The binder covers a mostly helical surface of its target, a PTS EIIA type-2 domain-containing protein from unclassified Candidatus Eisenbacteria. Nonpolar side chains from helices and neighbouring strands lie there among charged ones.

Target sequence: MSTSLLASVLDPSLFVPDLRTRRKESVLGEMIARAHLAGAVRLPELLRETLVLRERAGSTAVGKGVAVPHARSLSVSEPHLVVARSRRGLAWTPGDPQPVTLVLLALSPAEVPAEGHLDFVARVVGATRLQRNRQKLLEAESFDAVAAVLREVVA

The starting design is a 72-residue minibinder with two helices joined by a loop: NEEFKKLWEKFDMLLFKYLVRAYREAVDDDDDDDDKDEKDDKEKNEKIIDKVKKIFKKMEKKLEELEKLANQ

Predicted structure:
Amino acid sequence: MSTSLLASVLDPSLFVPDLRTRRKESVLGEMIARAHLAGAVRLPELLRETLVLRERAGSTAVGKGVAVPHARSLSVSEPHLVVARSRRGLAWTPGDPQPVTLVLLALSPAEVPAEGHLDFVARVVGATRLQRNRQKLLEAESFDAVAAVLREVVA
Amino acid sequence: NEEFKKLWEKFDMLLFKYLVRAYREAVDDDDDDDDKDEKDDKEKNEKIIDKVKKIFKKMEKKLEELEKLANQ
Repeated sequence: MSTSLLASVLDPSLFVPDLRTRRKESVLGEMIARAHLAGAVRLPELLRETLVLRERAGSTAVGKGVAVPHARSLSVSEPHLVVARSRRGLAWTPGDPQPVTLVLLALSPAEVPAEGHLDFVARVVGATRLQRNRQKLLEAESFDAVAAVLREVVA
Repeated sequence: NEEFKKLWEKFDMLLFKYLVRAYREAVDDDDDDDDKDEKDDKEKNEKIIDKVKKIFKKMEKKLEELEKLANQ
């Protein structure tokens, strides 16, 4: 019954239904550019650098074709979720042959306590845990369908 | 301090890996996709999240103690 943070950040302007780029750093840039255009992200180059450095410290791939890049950043004033899909698949983790087709970028303001950011990230990862939900997200014909899946998982 | 910053980064990375493993093991319980019980799935997710947050709090406290001792 309680509204979760994940449900509250579902925003059609932060949806990339088919990523144009294929390389991880370019994918992050494409998602950040969408969020910047939507007014959700300031200082997009700083945020890109932050996310690239985080990926270098350890992949944010969570298996089954999903990646959840994340950051606490001065570039956002409130939590945001950017939902992106790649129909062609991405080589996200070096040495991992499983392509990534779903990328969920979780952003929190820098002043959010680390535990709150962890909670947000953990809920985003959990929303992709079941195969049926991953399949529904990939097959969705609109953001309304994407949002319906994500609301159902967290409700 | 550069050393503690690196420790925090490694902690964050390991905790994320633990989260991912915990979720994978919950699905890998014979991969029974008969998902008629969505409430049970949400409860499993909440238990995993609670456990990860408890680990975070314990490590956060320990790292803060070490930082204080190192700065005496």

All structures and changes in binding described here are computed, and none has been measured. Each variant is compared with its parent, the best design so far, and all edits are to the binder.

## Variant 1

What happens with asparagine in place of Ala26, proline in place of Glu38 and glutamate in place of Lys53?

Prediction: The variant is expected to bind more weakly. Lys53 forms a salt bridge with target Asp119, whereas glutamate puts negative charge beside both that residue and target Glu115. Repulsion is a plausible cause, though positions 26 and 38 also lose packing.

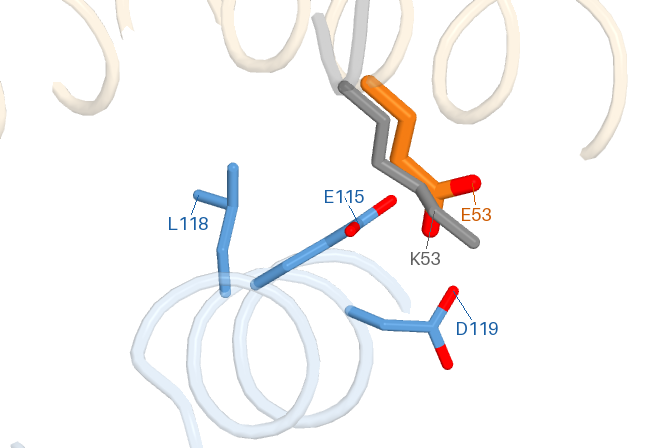
Glutamate in place of Lys53 near target Glu115 and Asp119, with the old side chain gray, the new one orange and target residues blue. Dashes in these pictures mark polar contacts in a single prediction; only those that persist from model to model count as bonds in the text.

## Variant 2

What follows from glutamate in place of Tyr23 and glycine in place of Glu46?

Prediction: The computed effect is negative. Position 23 gains a salt bridge with target Arg129 but loses its hydrogen bond to the backbone of target Ala122. Glycine gives up the salt bridge to target Arg123 and may loosen the second helix.

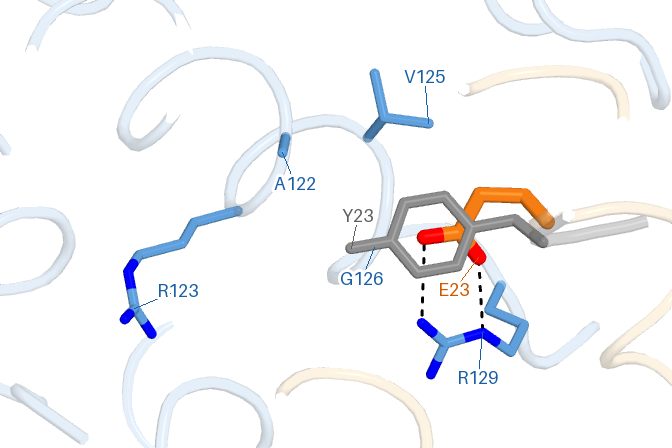
Glutamate in place of Tyr23, beside target Ala122, Val125 and Arg129.

## Variant 3

How does the design fare with methionine in place of Ala26 and arginine in place of Lys53?

Prediction: It is modelled to bind far more weakly. Methionine still rests against target Arg129. Arginine keeps the salt bridge with target Asp119 but approaches the positive target Arg123, so preserving charge may not be enough here.

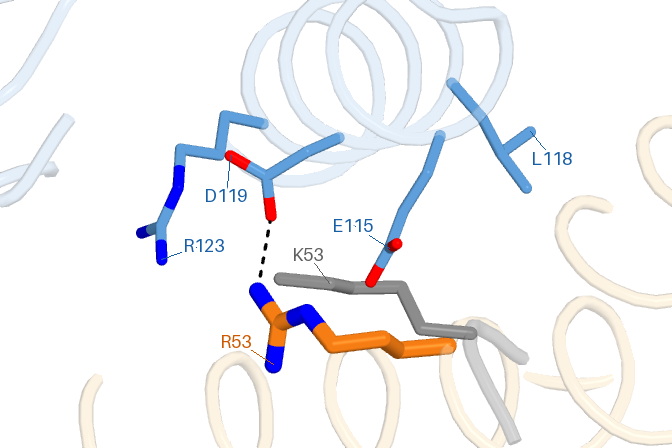
Arginine in place of Lys53, near target Asp119 and Arg123.

## Variant 4

What about leucine in place of Phe16, valine in place of Lys42 and tyrosine in place of Phe56?

Prediction: Much weaker binding is expected. Leucine reaches target Thr60 and Val62 but misses His70 and Val121, which the ring also covers. Valine loses the lysine's hydrogen bonds to the target backbone at Glu152 and Ala155. Tyrosine keeps the old contacts, making the other edits likelier causes.

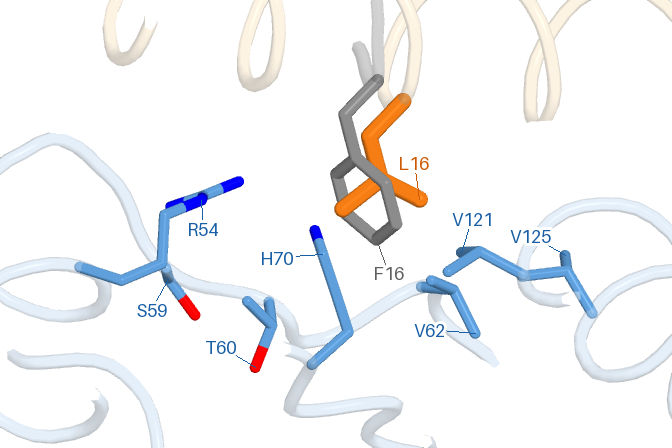
Leucine in place of Phe16, among target Thr60, Val62, His70 and Val121.

## Variant 5

Does binding change with glutamine in place of Asn45, aspartate in place of Glu46 and leucine in place of Val52?

Prediction: Computed binding is about the same, and the parent stays. These conservative edits preserve, respectively, a hydrogen bond to the backbone of target Gly126, a salt bridge with target Arg123 and packing against target Leu118.

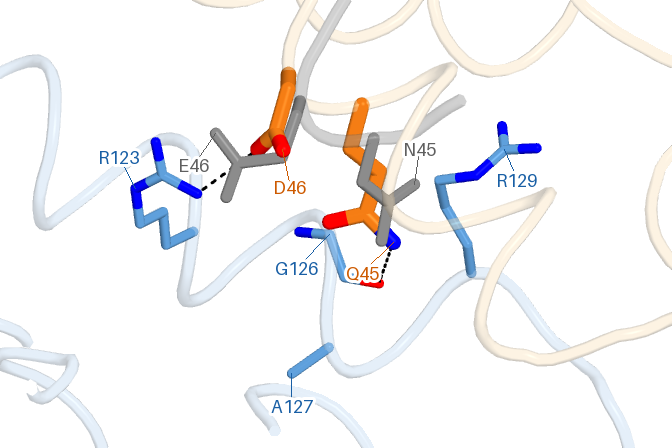
Glutamine in place of Asn45 and aspartate in place of Glu46, near target Arg123, Gly126 and Arg129.

## Variant 6

What comes of leucine in place of Tyr23 and threonine in place of Phe56?

Prediction: This pair is predicted to bind more weakly. Leucine has no hydroxyl to offer the backbone of target Ala122. Threonine still meets target Ala114, Glu115 and Leu118, but nearby binder Lys53 and Lys57 lose their salt bridges, suggesting that this stretch sits less snugly.

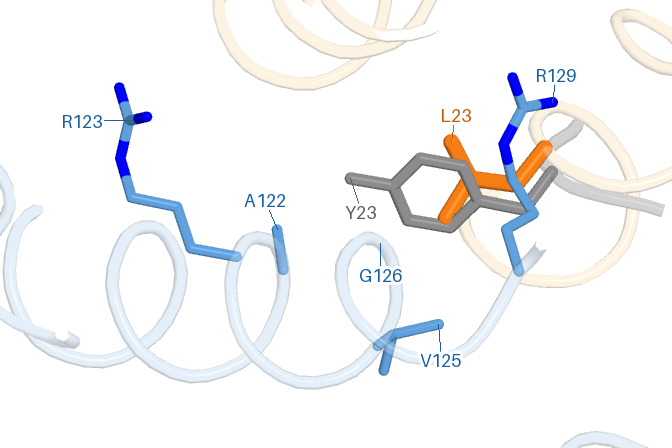
Leucine in place of Tyr23, beside target Ala122, Val125 and Arg129.

## Variant 7

What is the effect of histidine in place of Phe16 and threonine in place of Arg24?

Prediction: The modelled effect is strongly negative. The binder cannot be placed reliably, so its new contacts are unknown. In the parent, Arg24 only grazes the target, while Phe16 fills a largely nonpolar patch that may suit polar histidine poorly.

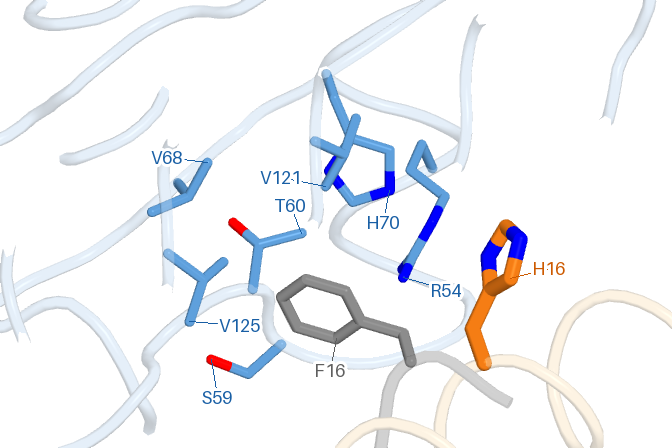
Histidine in place of Phe16, laid onto the parent's pose near target Thr60, His70 and Val121.

## Variant 8

How do phenylalanine in place of Met13, alanine in place of Glu38 and tyrosine in place of Asp41 perform?

Prediction: Little change in binding is expected, and the edits are not kept. Phenylalanine adds contact with target Gly58, and alanine removes a like charge near target Glu152. Tyrosine trades a salt bridge with target Arg129 for packing and backbone hydrogen bonds. Gains and losses may cancel.

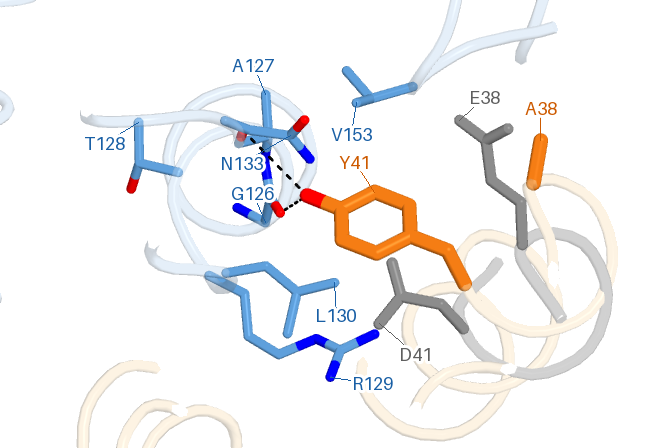
Tyrosine in place of Asp41 and alanine in place of Glu38, near target Arg129, Leu130 and Val153.

## Variant 9

What results from glutamine in place of Lys10, valine in place of Met13 and aspartate in place of Arg24?

Prediction: The variant is predicted to bind more tightly and becomes the parent. Valine keeps methionine's contact with target Ala57 and adds Gly58. Aspartate lies just within reach of target Lys64, where negative charge may be more welcome, while position 10 stays off the interface. Binder Asp12 also engages target Arg54 and His70, but it does so in some weaker-ranked variants too. No single edit can take the credit.

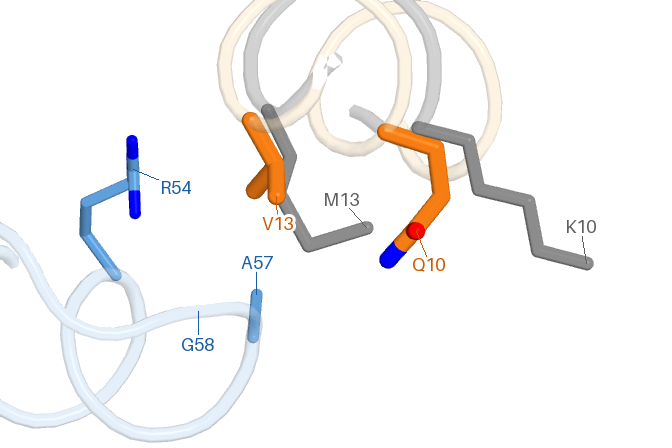
Valine in place of Met13 and glutamine in place of Lys10, with target Arg54, Ala57 and Gly58.

## Variant 10

What happens with alanine in place of Leu19 and serine in place of Ile49?

Prediction: The computed effect is large and negative, and no dependable bound arrangement emerges. In the parent, Leu19 lies against target Ala122 and Val125, and Ile49 against target Ala122 and Arg123. Shrinking both probably hollows out the nonpolar middle of the interface.

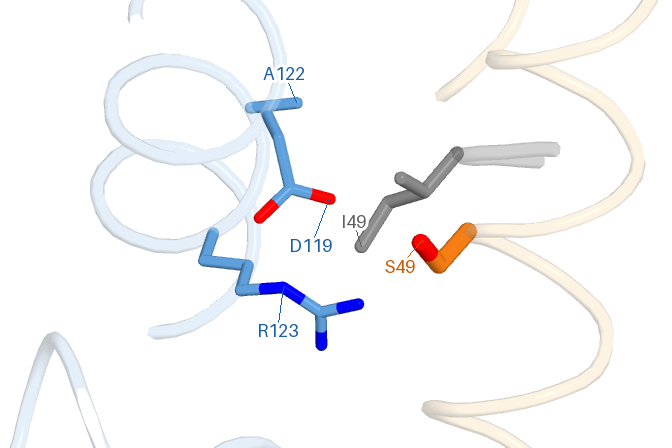
Serine in place of Ile49, laid onto the parent's pose near target Asp119, Ala122 and Arg123.

## Variant 11

What about glycine in place of Asp34 and phenylalanine in place of Met59?

Prediction: The modelled effect is neutral, so the parent remains. Neither position makes lasting contact with the target before or after editing, which may explain the tolerance.

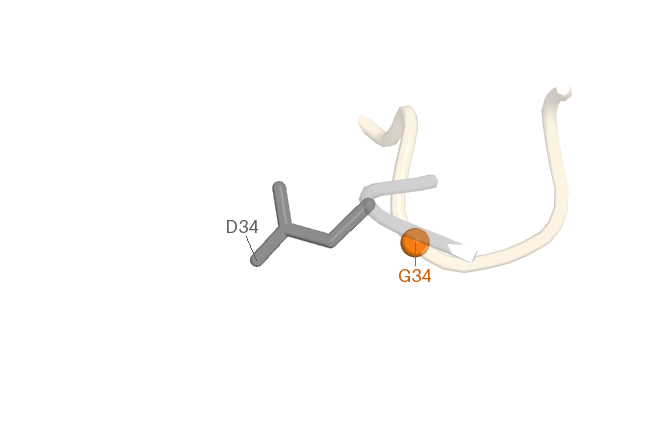
Glycine in place of Asp34, with no target residue close enough to draw.

## Variant 12

How does the design respond to glutamine in place of Tyr23 and glutamate in place of Asp29?

Prediction: It is expected to bind about as tightly as the parent, which stays. Glutamine gives up tyrosine's contacts with target Ala122, Val125 and Gly126 but hydrogen bonds to target Arg129. That bond and a new salt bridge from binder Asp24 to target Lys64 may compensate. Position 29 remains unengaged.

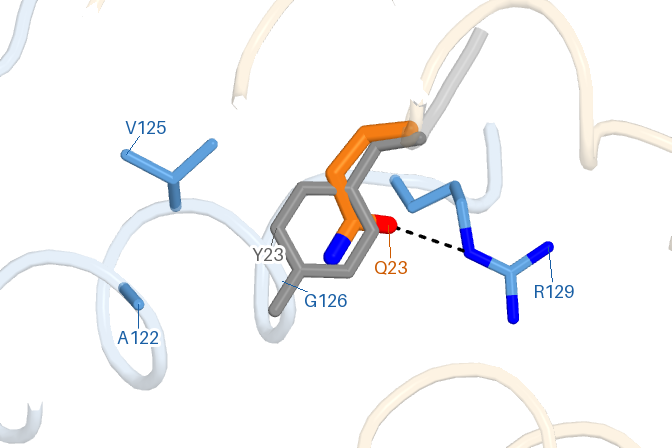
Glutamine in place of Tyr23, beside target Ala122, Val125 and Arg129.

## Variant 13

What follows from tryptophan in place of Glu46 and glutamine in place of Phe56?

Prediction: The design is modelled to bind much more weakly. Tryptophan loses the salt bridge with target Arg123 and only brushes target Ala155. Glutamine adds a hydrogen bond to the backbone of target Ala114, but may be a poor substitute for a nonpolar ring against target Leu118.

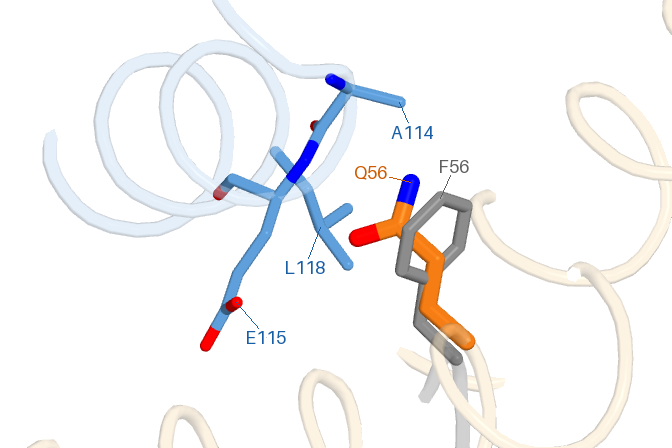
Glutamine in place of Phe56, against target Ala114, Glu115 and Leu118.

## Variant 14

Does binding shift with alanine in place of Asp12 and aspartate in place of Glu38?

Prediction: Computed binding hardly moves, and the parent is retained. Alanine drops the polar links to target Arg54 and His70. Aspartate remains near the like charge of target Glu152 but gains a salt bridge with target Arg132, possibly offsetting the loss.

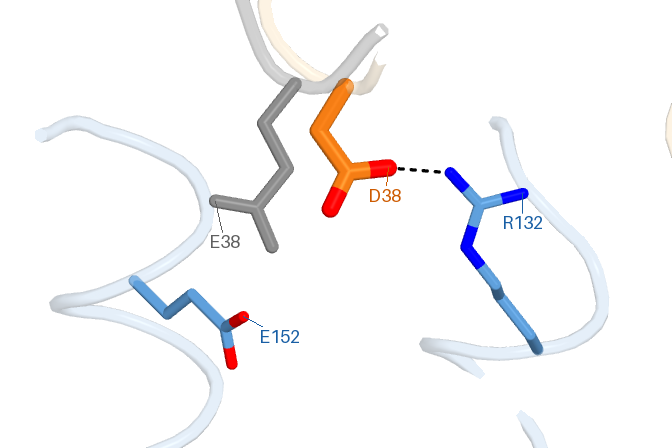
Aspartate in place of Glu38, near target Arg132 and Glu152.

## Variant 15

What comes of phenylalanine in place of Ala26, serine in place of Asp29 and threonine in place of Lys42?

Prediction: Weaker binding is expected. Threonine seems too short to reproduce lysine's hydrogen bonds to the target backbone at Glu152 and Ala155. Position 26 also loses a backbone hydrogen bond to target Arg129, while position 29 has no steady contact either way.

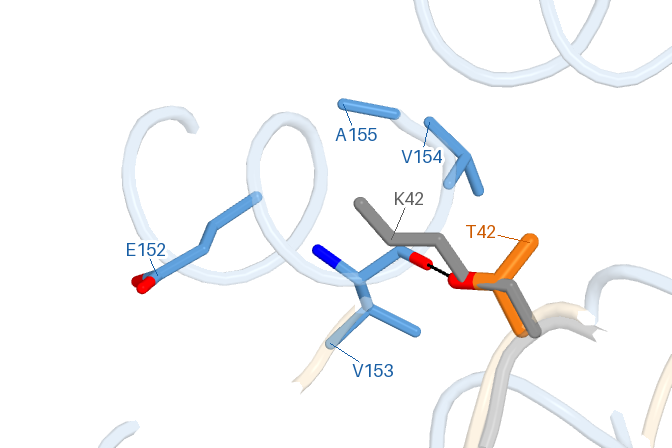
Threonine in place of Lys42, near target Glu152, Val153 and Ala155.

## Variant 16

How do glutamate in place of Asp12, leucine in place of Asn45 and serine in place of Glu46 fare?

Prediction: Modelled binding is essentially unchanged, and the edits are dropped. Polar links to target Arg54, His70, Arg123 and Arg129 disappear. Leucine instead settles against target Gly126 and Arg129, and binder Asp24 pairs with that arginine, perhaps making up the difference.

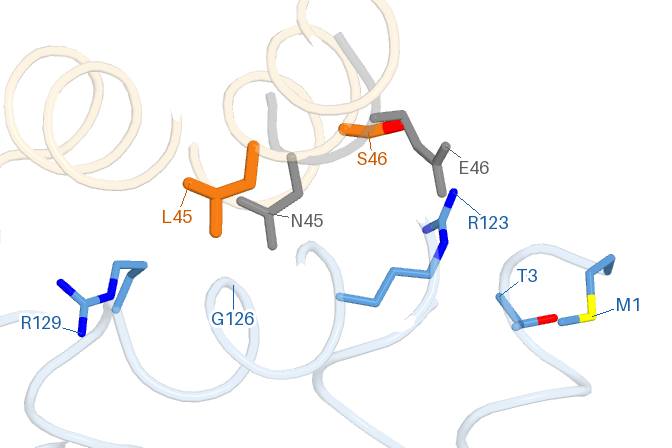
Leucine in place of Asn45 and serine in place of Glu46, near target Arg123, Gly126 and Arg129.

## Variant 17

What is the effect of threonine in place of Val27 and leucine in place of Glu46?

Prediction: The computed effect is positive, and this variant becomes the parent. Threonine hydrogen bonds to target Arg129 from the loop, where valine has no steady contact. Leucine exchanges the salt bridge with target Arg123 for nonpolar contact with target Ala155, and binder Asp24 pairs with target Lys64. Either edit, or both, could be responsible.

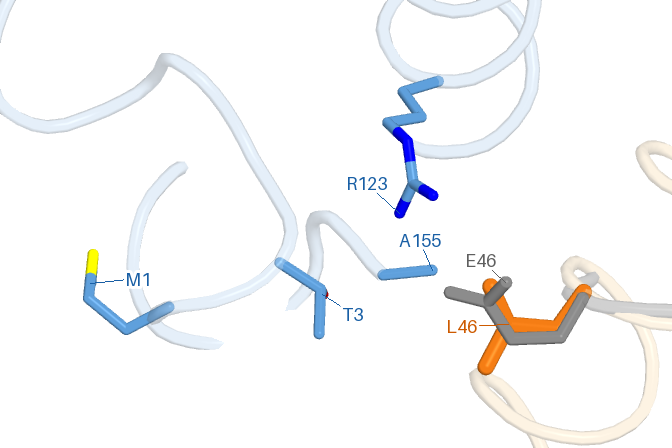
Leucine in place of Glu46, near target Arg123 and Ala155.

## Variant 18

What results from glutamate in place of Asp12, methionine in place of Leu15 and phenylalanine in place of Tyr23?

Prediction: Binding is expected to stay level, leaving the parent in place. Position 12 switches from target Arg54 and His70 to target Arg72, and position 15 loses touch with target Leu118. Phenylalanine keeps the ring's packing without the hydrogen bond to target Ala122, suggesting that the hydroxyl is dispensable.

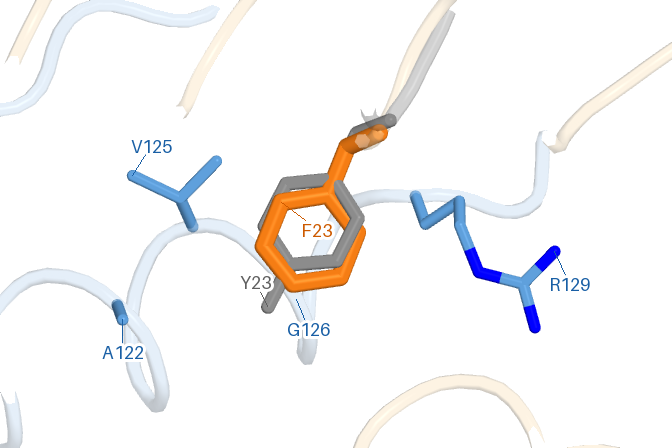
Phenylalanine in place of Tyr23, beside target Ala122, Val125, Gly126 and Arg129.

## The resulting design

Variant 17 is the best overall and is predicted to bind more tightly than the start. It carries glutamine in place of Lys10, valine in place of Met13, aspartate in place of Arg24, threonine in place of Val27 and leucine in place of Glu46.

Final sequence: NEEFKKLWEQFDVLLFKYLVRAYDEATDDDDDDDDKDEKDDKEKNLKIIDKVKKIFKKMEKKLEELEKLANQ

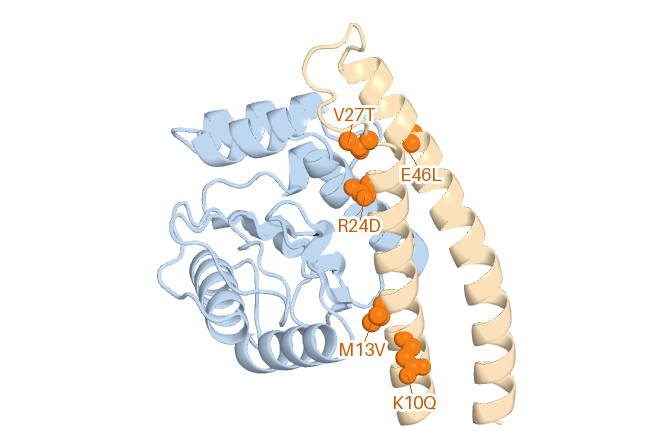
The whole final complex, with the target pale blue, the binder pale orange and side chains that differ from the start as orange spheres.

## What does this target want from a binder?

Every variant combines edits, so lessons about single positions are inferences. The predictions favor large nonpolar side chains along the middle of the interface: binder Phe16 against target Val62, His70 and Val121, binder Leu19 and Ile49 around target Ala122, and binder Phe56 against target Leu118.

Around that core, they favor binder Lys53 beside target Asp119 and binder Lys42 reaching the end of the target chain. The improved designs add valine at binder position 13, an acid at 24 near target Lys64, a small hydrogen-bonding side chain at 27 facing target Arg129, and leucine at 46. Binder position 23 accepts an aromatic ring or glutamine, while 12, 38 and 45 tolerate several substitutions.

The predictions argue against smaller or more polar side chains in the core, against shortening binder Lys42, and against putting position 53 near a like charge. Variants with larger residues at binder position 26, or with glutamate or leucine at 23, also fare poorly, although their companion edits may be to blame.